# Redesigning a nanobody against YaeO

The starting design is a nanobody modelled against YaeO, the Rho-specific inhibitor of transcription termination from Planctobacterium marinum.

Target: MLSCDLHDYLEIICMFHYEVSITLKNDTDIDGKALDVGLNAERQEVLTLESKSGIEAVLVEQIKLIEVLTPGARFKQVSLV

Starting nanobody: QVQLQESGGGLVQAGGSLRLSCAASGTSISSYTVGWYRQAPGKERELVAGIASSGLTVYADSVKSRFTISRDNAKNTVYLQMNSLKPEDTAVYYCAAKDRDERYERYWGQGTQVTVSS

In silico complex, binder last:
Amino acid sequence: MLSCDLHDYLEIICMFHYEVSITLKNDTDIDGKALDVGLNAERQEVLTLESKSGIEAVLVEQIKLIEVLTPGARFKQVSLV
Amino acid sequence: QVQLQESGGGLVQAGGSLRLSCAASGTSISSYTVGWYRQAPGKERELVAGIASSGLTVYADSVKSRFTISRDNAKNTVYLQMNSLKPEDTAVYYCAAKDRDERYERYWGQGTQVTVSS
Repeated sequence: MLSCDLHDYLEIICMFHYEVSITLKNDTDIDGKALDVGLNAERQEVLTLESKSGIEAVLVEQIKLIEVLTPGARFKQVSLV
Repeated sequence: QVQLQESGGGLVQAGGSLRLSCAASGTSISSYTVGWYRQAPGKERELVAGIASSGLTVYADSVKSRFTISRDNAKNTVYLQMNSLKPEDTAVYYCAAKDRDERYERYWGQGTQVTVSS
């Protein structure tokens, strides 16, 4: 469950379609362009991104860290743990 | 039912200022993330500025320092103050609001025309 501030950061990242590197709690990484945050069919929060392998949906509760790769972005990373 | 209505557009000379308003009805937008977008003829719609419910603001590089987004929750309205306008700012300006809570639904206004003459 995210705080209001963390959720707002996710919305901003998706509004600008920032390029990000997402580190999951199992320490794997997923890189891509952030597209949107919403709910899957099970009503779980997902971050949708466009990676090299296509469109991926990542459970927000499994994210440990998001690094913003886009030059000039207002912030460089968001920790979700 | 949520509705957004933009106002404040018009014709202005380069270097001038306009203030756009996005008035919401049907719900309080205090918990919404609100963005101003613009679309010039023949171009894709682009985000200009955004404001989160916490007050966090972001701006496109092309409008930084010239435009200011703000919200007045008592009036259920989000504003875009546009200063030092350039002909390149000519576009239809739209506001959009996204509910983060139940369905992540996004609502759009009808748009207001801004024309900046040289």

Its CDR2 loop lies along the target helix carrying D8, E11, I12 and M15, while CDR3 reaches across to the strand around D36 and V37. Residues are numbered sequentially along each chain, not by an antibody scheme, and every change is to the binder. All structures are predicted, and every verdict on binding is computed from them rather than measured.

## K98Y+Y104V

In CDR3, K98 forms salt bridges with target E11 and D36, while Y104 hydrogen-bonds to target H7 and E45 and lies against the strand. Would K98Y+Y104V be a step backward?

Yes, predicted binding worsens, and the mutant cannot be placed reliably. Losing both a charge and a broad aromatic surface probably hurts, though neither change is tested alone.

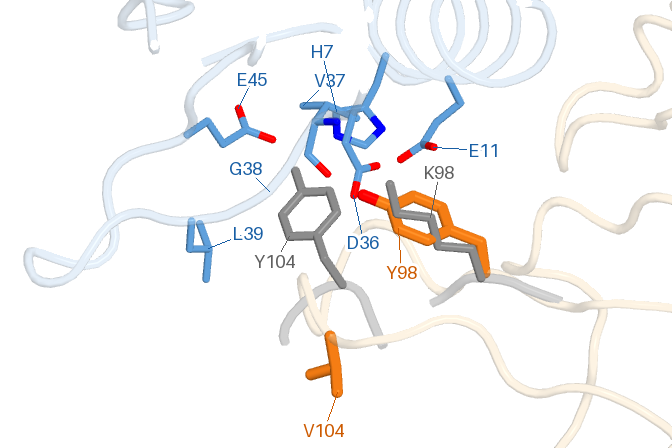
K98Y+Y104V laid onto the earlier pose near target H7, E11 and D36, with old side chains gray, new ones orange and target residues blue. Only one of the repeated predictions is pictured each time, with dashes for its possible hydrogen bonds; a bond that most other predictions lack is treated as absent in the text.

## G35R

G35, in CDR1, just grazes target M15. Is it correct to expect G35R to outperform the starting design?

No, it is predicted to underperform, and no dependable pose emerges. There may be too little room for arginine here.

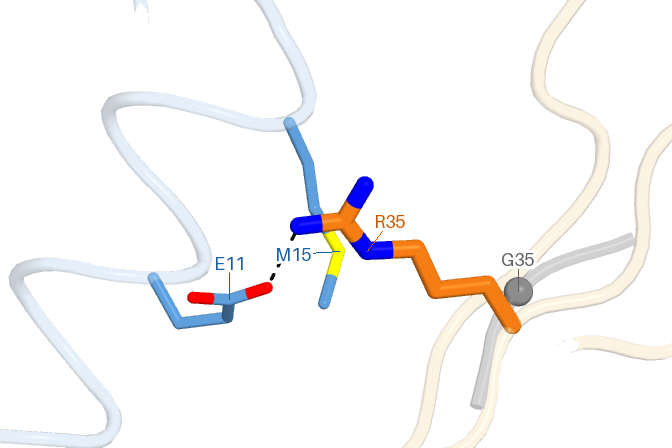
G35R with target E11 and M15.

## S54A+E102S

S54, in CDR2, hydrogen-bonds to target D8 through both backbone and side chain. The backbone of E102, in CDR3, bonds to target R43. Does S54A+E102S raise, lower or preserve binding?

It raises predicted binding, and both changes are kept. A54 retains the backbone bond and meets target C4, while S102 only brushes the strand. The pose shifts: binder T33 and A52 gain contact with target E11, as K98 and R100 lose their salt bridges to the helix. Closer seating on that helix may explain the gain, but neither change can claim it alone.

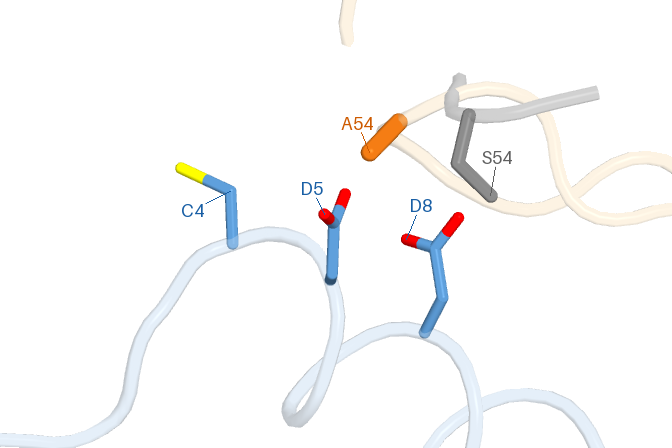
S54A with target C4, D5 and D8.

## A54V

A54 now rests against target C4 and bonds to D8 through its backbone. Does A54V gain or lose affinity?

It loses a great deal of predicted affinity, and its placement becomes uncertain. Serine and alanine both fit, so valine's branched side chain is probably too wide.

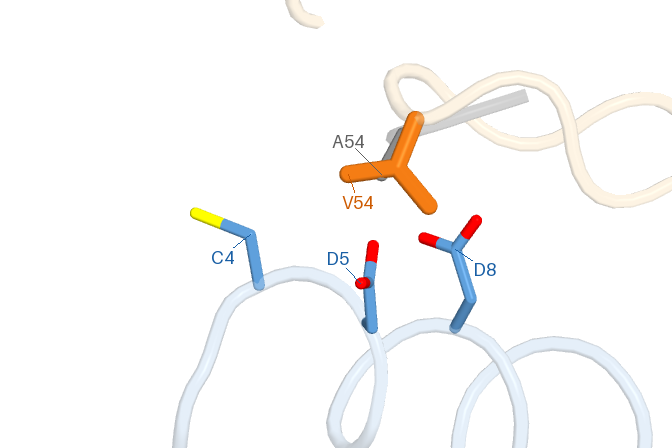
A54V laid onto the earlier pose, with target C4, D5 and D8.

## D101S+R103W

In CDR3, D101 touches target L39 and shares a backbone hydrogen bond with it. R103 lies against target G38 and V46 and bonds to T48. Does D101S+R103W strengthen or weaken the complex?

Neither: predicted binding is about the same, and the pair is not kept. S101 makes no lasting contact, while W103 meets target L39 and R43. Binder K98 and R100 gain salt bridges, but T33, A52 and S53 lose contacts with target E11, so gains and losses may cancel.

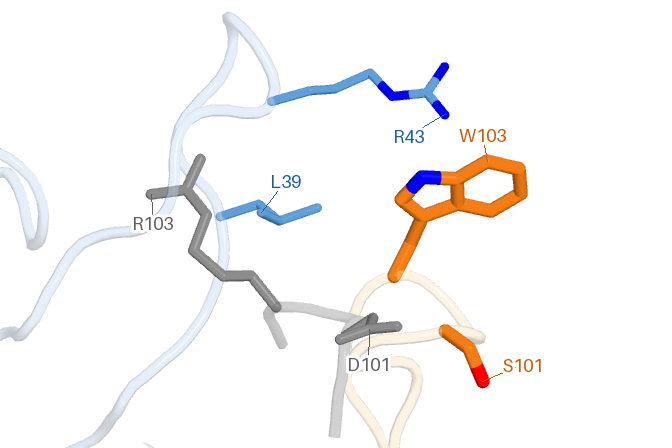
D101S+R103W with target L39 and R43, the old binder laid onto the new pose.

## R103K

R103 still reaches target G38, V46 and T48. If the best design so far acquires R103K, which way does binding move?

Downward, the prediction says. Lysine finds no stable contact, and binder A52 loses touch with target E11. Positive charge alone seems insufficient; arginine's broad, flat tip may matter.

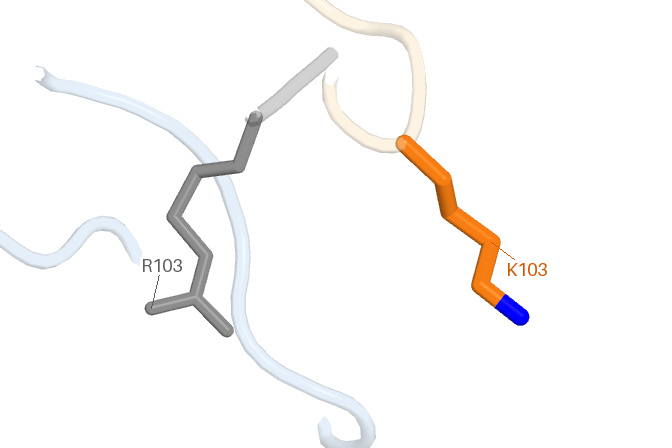
R103K, the old binder laid onto the new pose, with no target residue close enough to draw.

## S28D+K98R

S28, in CDR1, has no consistent target contact. K98 pairs with target D36 and bonds to the backbone of V37. Would S28D+K98R set the binder back?

Yes, modelled binding worsens. D28 stays off the interface, and R98 keeps lysine's bonds while adding a salt bridge to target E11. However, the pose shifts, and binder T33, A52 and S53 lose contacts with E11. That may outweigh the new bridge, though the two changes cannot be separated.

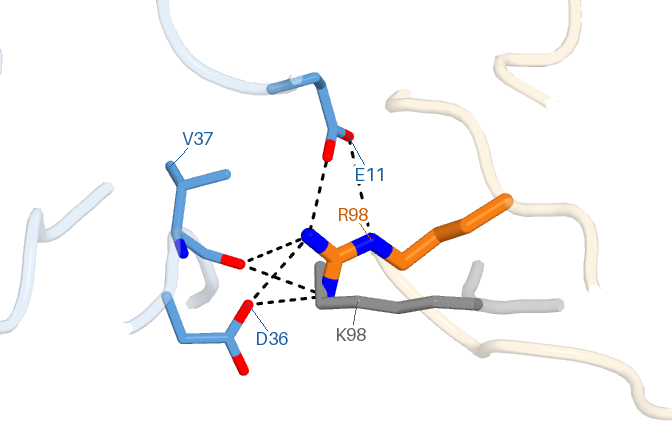
K98R with target E11, D36 and V37.

## T33S

T33, in CDR1, hydrogen-bonds to target E11 and presses against E11 and M15. Is T33S expected to outperform the best design so far?

Yes, it is predicted to bind better and is carried forward. Serine only skims those two residues, so the contacts do not explain the gain. Removing a methyl group might relieve crowding.

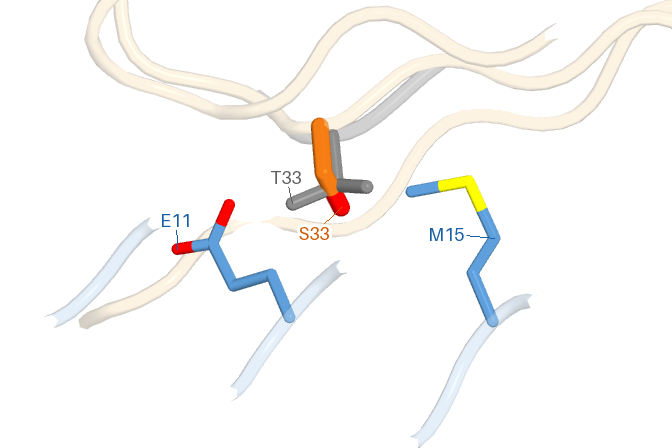
T33S with target E11 and M15.

## L56N

L56, in CDR2, nestles among target D8, Y9, I12 and R74, with its backbone bonded to D8. Does L56N raise, lower or preserve binding?

It lowers predicted binding. Asparagine adds hydrogen bonds to target D5 and D8 but gives up Y9, I12 and R74, and binder A52 also loses I12. The polar bonds apparently cannot replace leucine's hydrophobic packing.

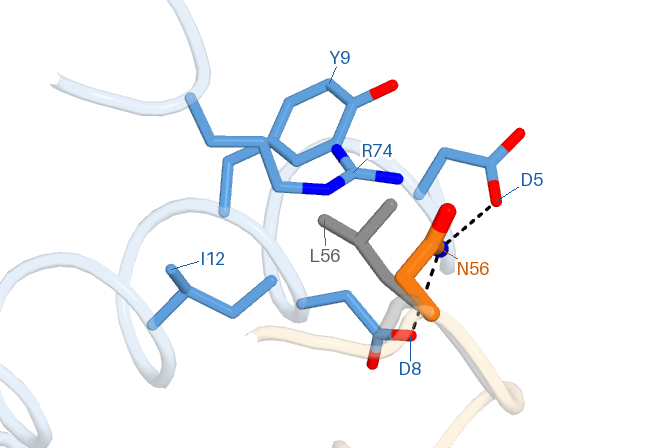
L56N with target D5, D8, Y9, I12 and R74.

## L56E+R103S

L56 occupies that same patch, and R103 now rests on target L39. Does L56E+R103S gain or lose affinity?

It loses heavily in the prediction. E56 forms a salt bridge with target R74 but no longer reaches I12, and S103 has no firm contact. A carboxylate beside target D8 may be unfavorable, though either change could drive the loss.

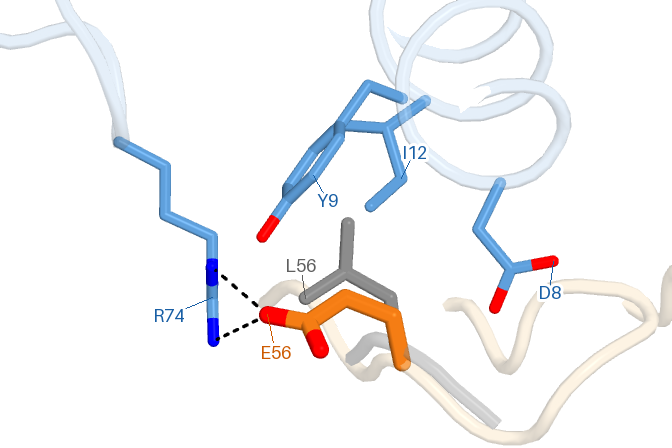
L56E with target D8, Y9, I12 and R74.

## A52L

A52, in CDR2, sits against target D8, E11 and I12. Does A52L strengthen or weaken the complex?

It greatly weakens the modelled complex. Leucine reaches target M15, but binder S53 loses its hydrogen bonds to E11 and binder G55 loses its bond to D8. The extra bulk probably props the loop away from the helix.

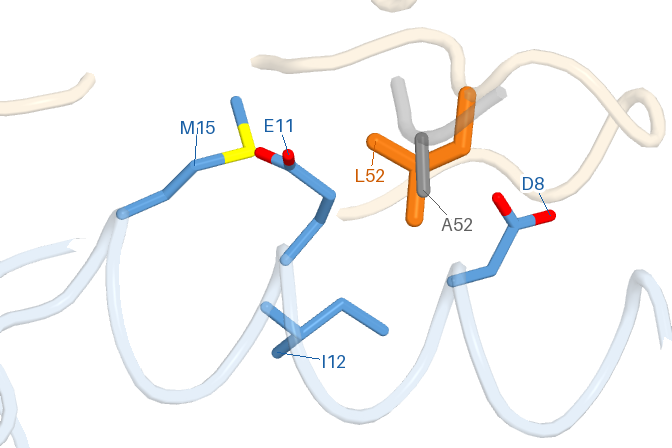
A52L with target D8, E11, I12 and M15.

## L56V+Y59F

L56 spans target D8, Y9, I12 and R74, while Y59, also in CDR2, lightly touches target F16. Which way would L56V+Y59F move binding?

Downward, by the prediction. F59 touches as lightly as tyrosine does, while V56 loses target Y9 and R74 and binder A52 loses I12. Valine may be too short, although Y59F could contribute.

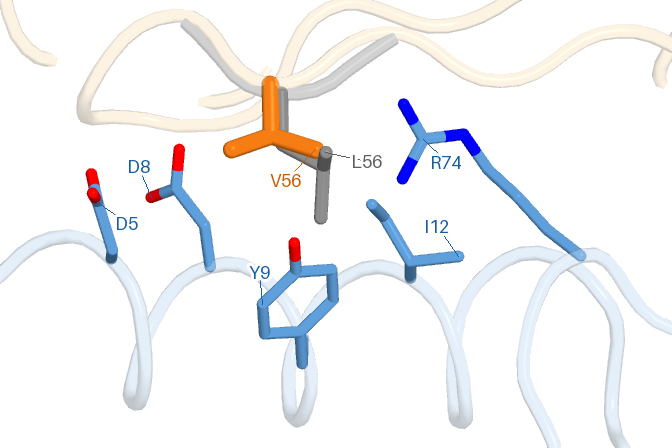
L56V with target D5, D8, Y9, I12 and R74.

## G55M

G55, in CDR2, makes a backbone hydrogen bond to target D8. Would G55M be a step backward?

Yes, a large one in predicted binding, with no trustworthy pose. The loop may need a backbone shape that glycine adopts easily, or lack room for a side chain.

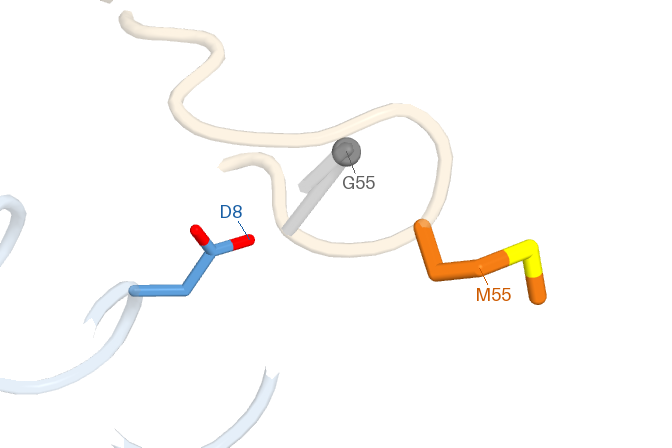
G55M laid onto the earlier pose, with target D8.

## R103G

R103 leans on target L39. Should R103G outperform the best design so far?

No, it is predicted to underperform. Glycine hardly reaches L39, and binder A52 loses target E11, despite added contacts from binder S33 and Y104. Taken with the lysine, serine and tryptophan mutants, this suggests that a broad side chain helps here.

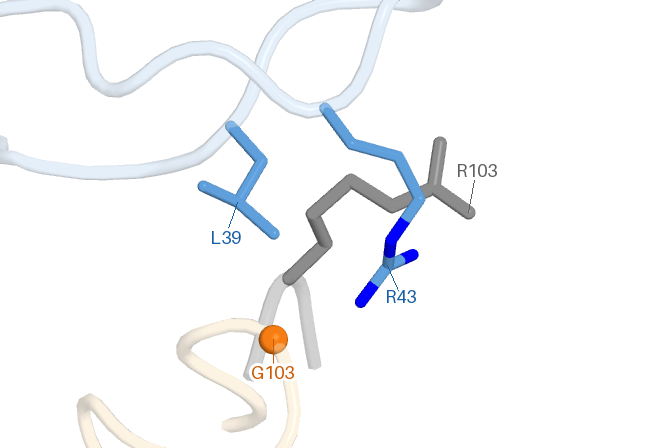
R103G with target L39 and R43, the old binder laid onto the new pose.

## S53K

S53, in CDR2, bonds to target D8 and E11 through its backbone and to E11 through its hydroxyl. Does S53K raise, lower or preserve binding?

It sharply lowers predicted binding. Despite the acids nearby, lysine forms no salt bridge and keeps only the backbone bond to D8. Binder K98 gains a bridge to E11, but serine's short, precise bonds appear to be worth more.

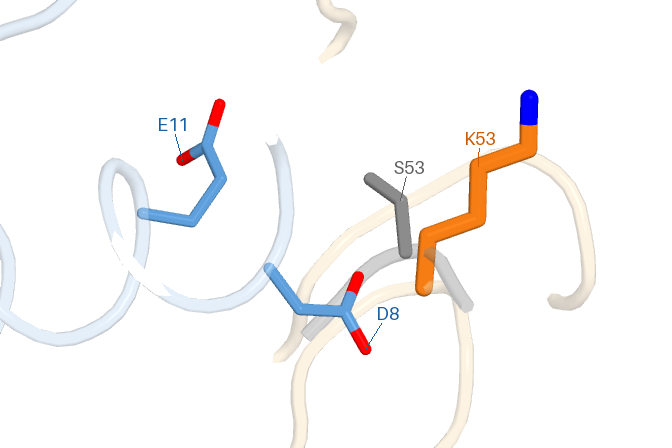
S53K with target D8 and E11.

## V58A

V58, in CDR2, contacts target I12, F16 and R74. Does V58A gain or lose affinity?

It gains substantially in predicted affinity and is kept. Alanine retains all three contacts, while binder S33 settles against target E11 and binder Y104 bonds to target T48. The smaller side chain plausibly lets the nanobody sit closer.

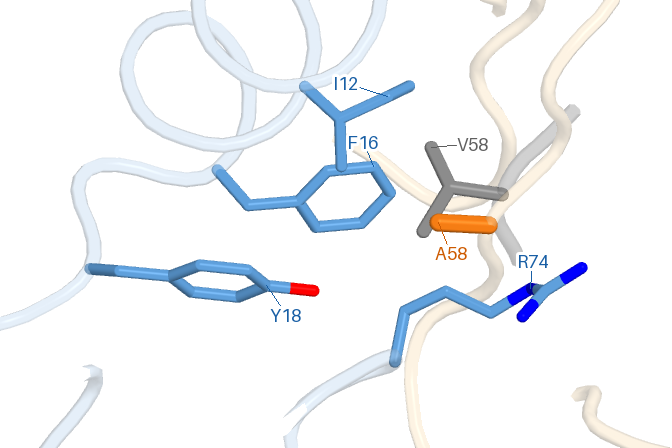
V58A with target I12, F16, Y18 and R74.

## What the target wants

The best design overall carries T33S+S54A+V58A+E102S. It is predicted to bind far better than the start, with a confidently modelled interface.

Final nanobody: QVQLQESGGGLVQAGGSLRLSCAASGTSISSYSVGWYRQAPGKERELVAGIASAGLTAYADSVKSRFTISRDNAKNTVYLQMNSLKPEDTAVYYCAAKDRDSRYERYWGQGTQVTVSS

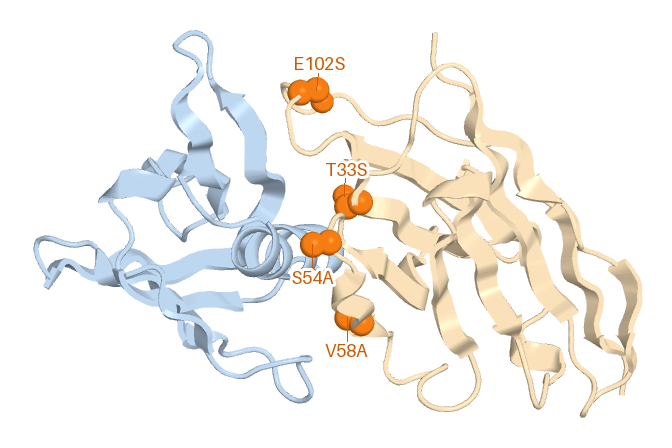
The final complex, with the target pale blue, the binder pale orange and side chains that differ from the start as orange spheres.

The predictions favor a compact CDR2 held close to the target helix. Binder residues 53 to 56 surround target D8 with backbone hydrogen bonds, and S53 also secures E11. Small side chains suit this face: serine at 33 and 53, alanine at 52, 54 and 58, and glycine at 35 and 55. Position 56 favors leucine, which covers target Y9 and I12, while framework L47 covers M15 and F16.

In CDR3, the favored design keeps K98 and R106 paired with target D36, Y104 against the strand, and a broad side chain such as arginine at 103. The predictions discourage added bulk at 35 or 52 to 55, polar replacements at 56, and new salt bridges that come at the cost of the close fit around target D8 and E11.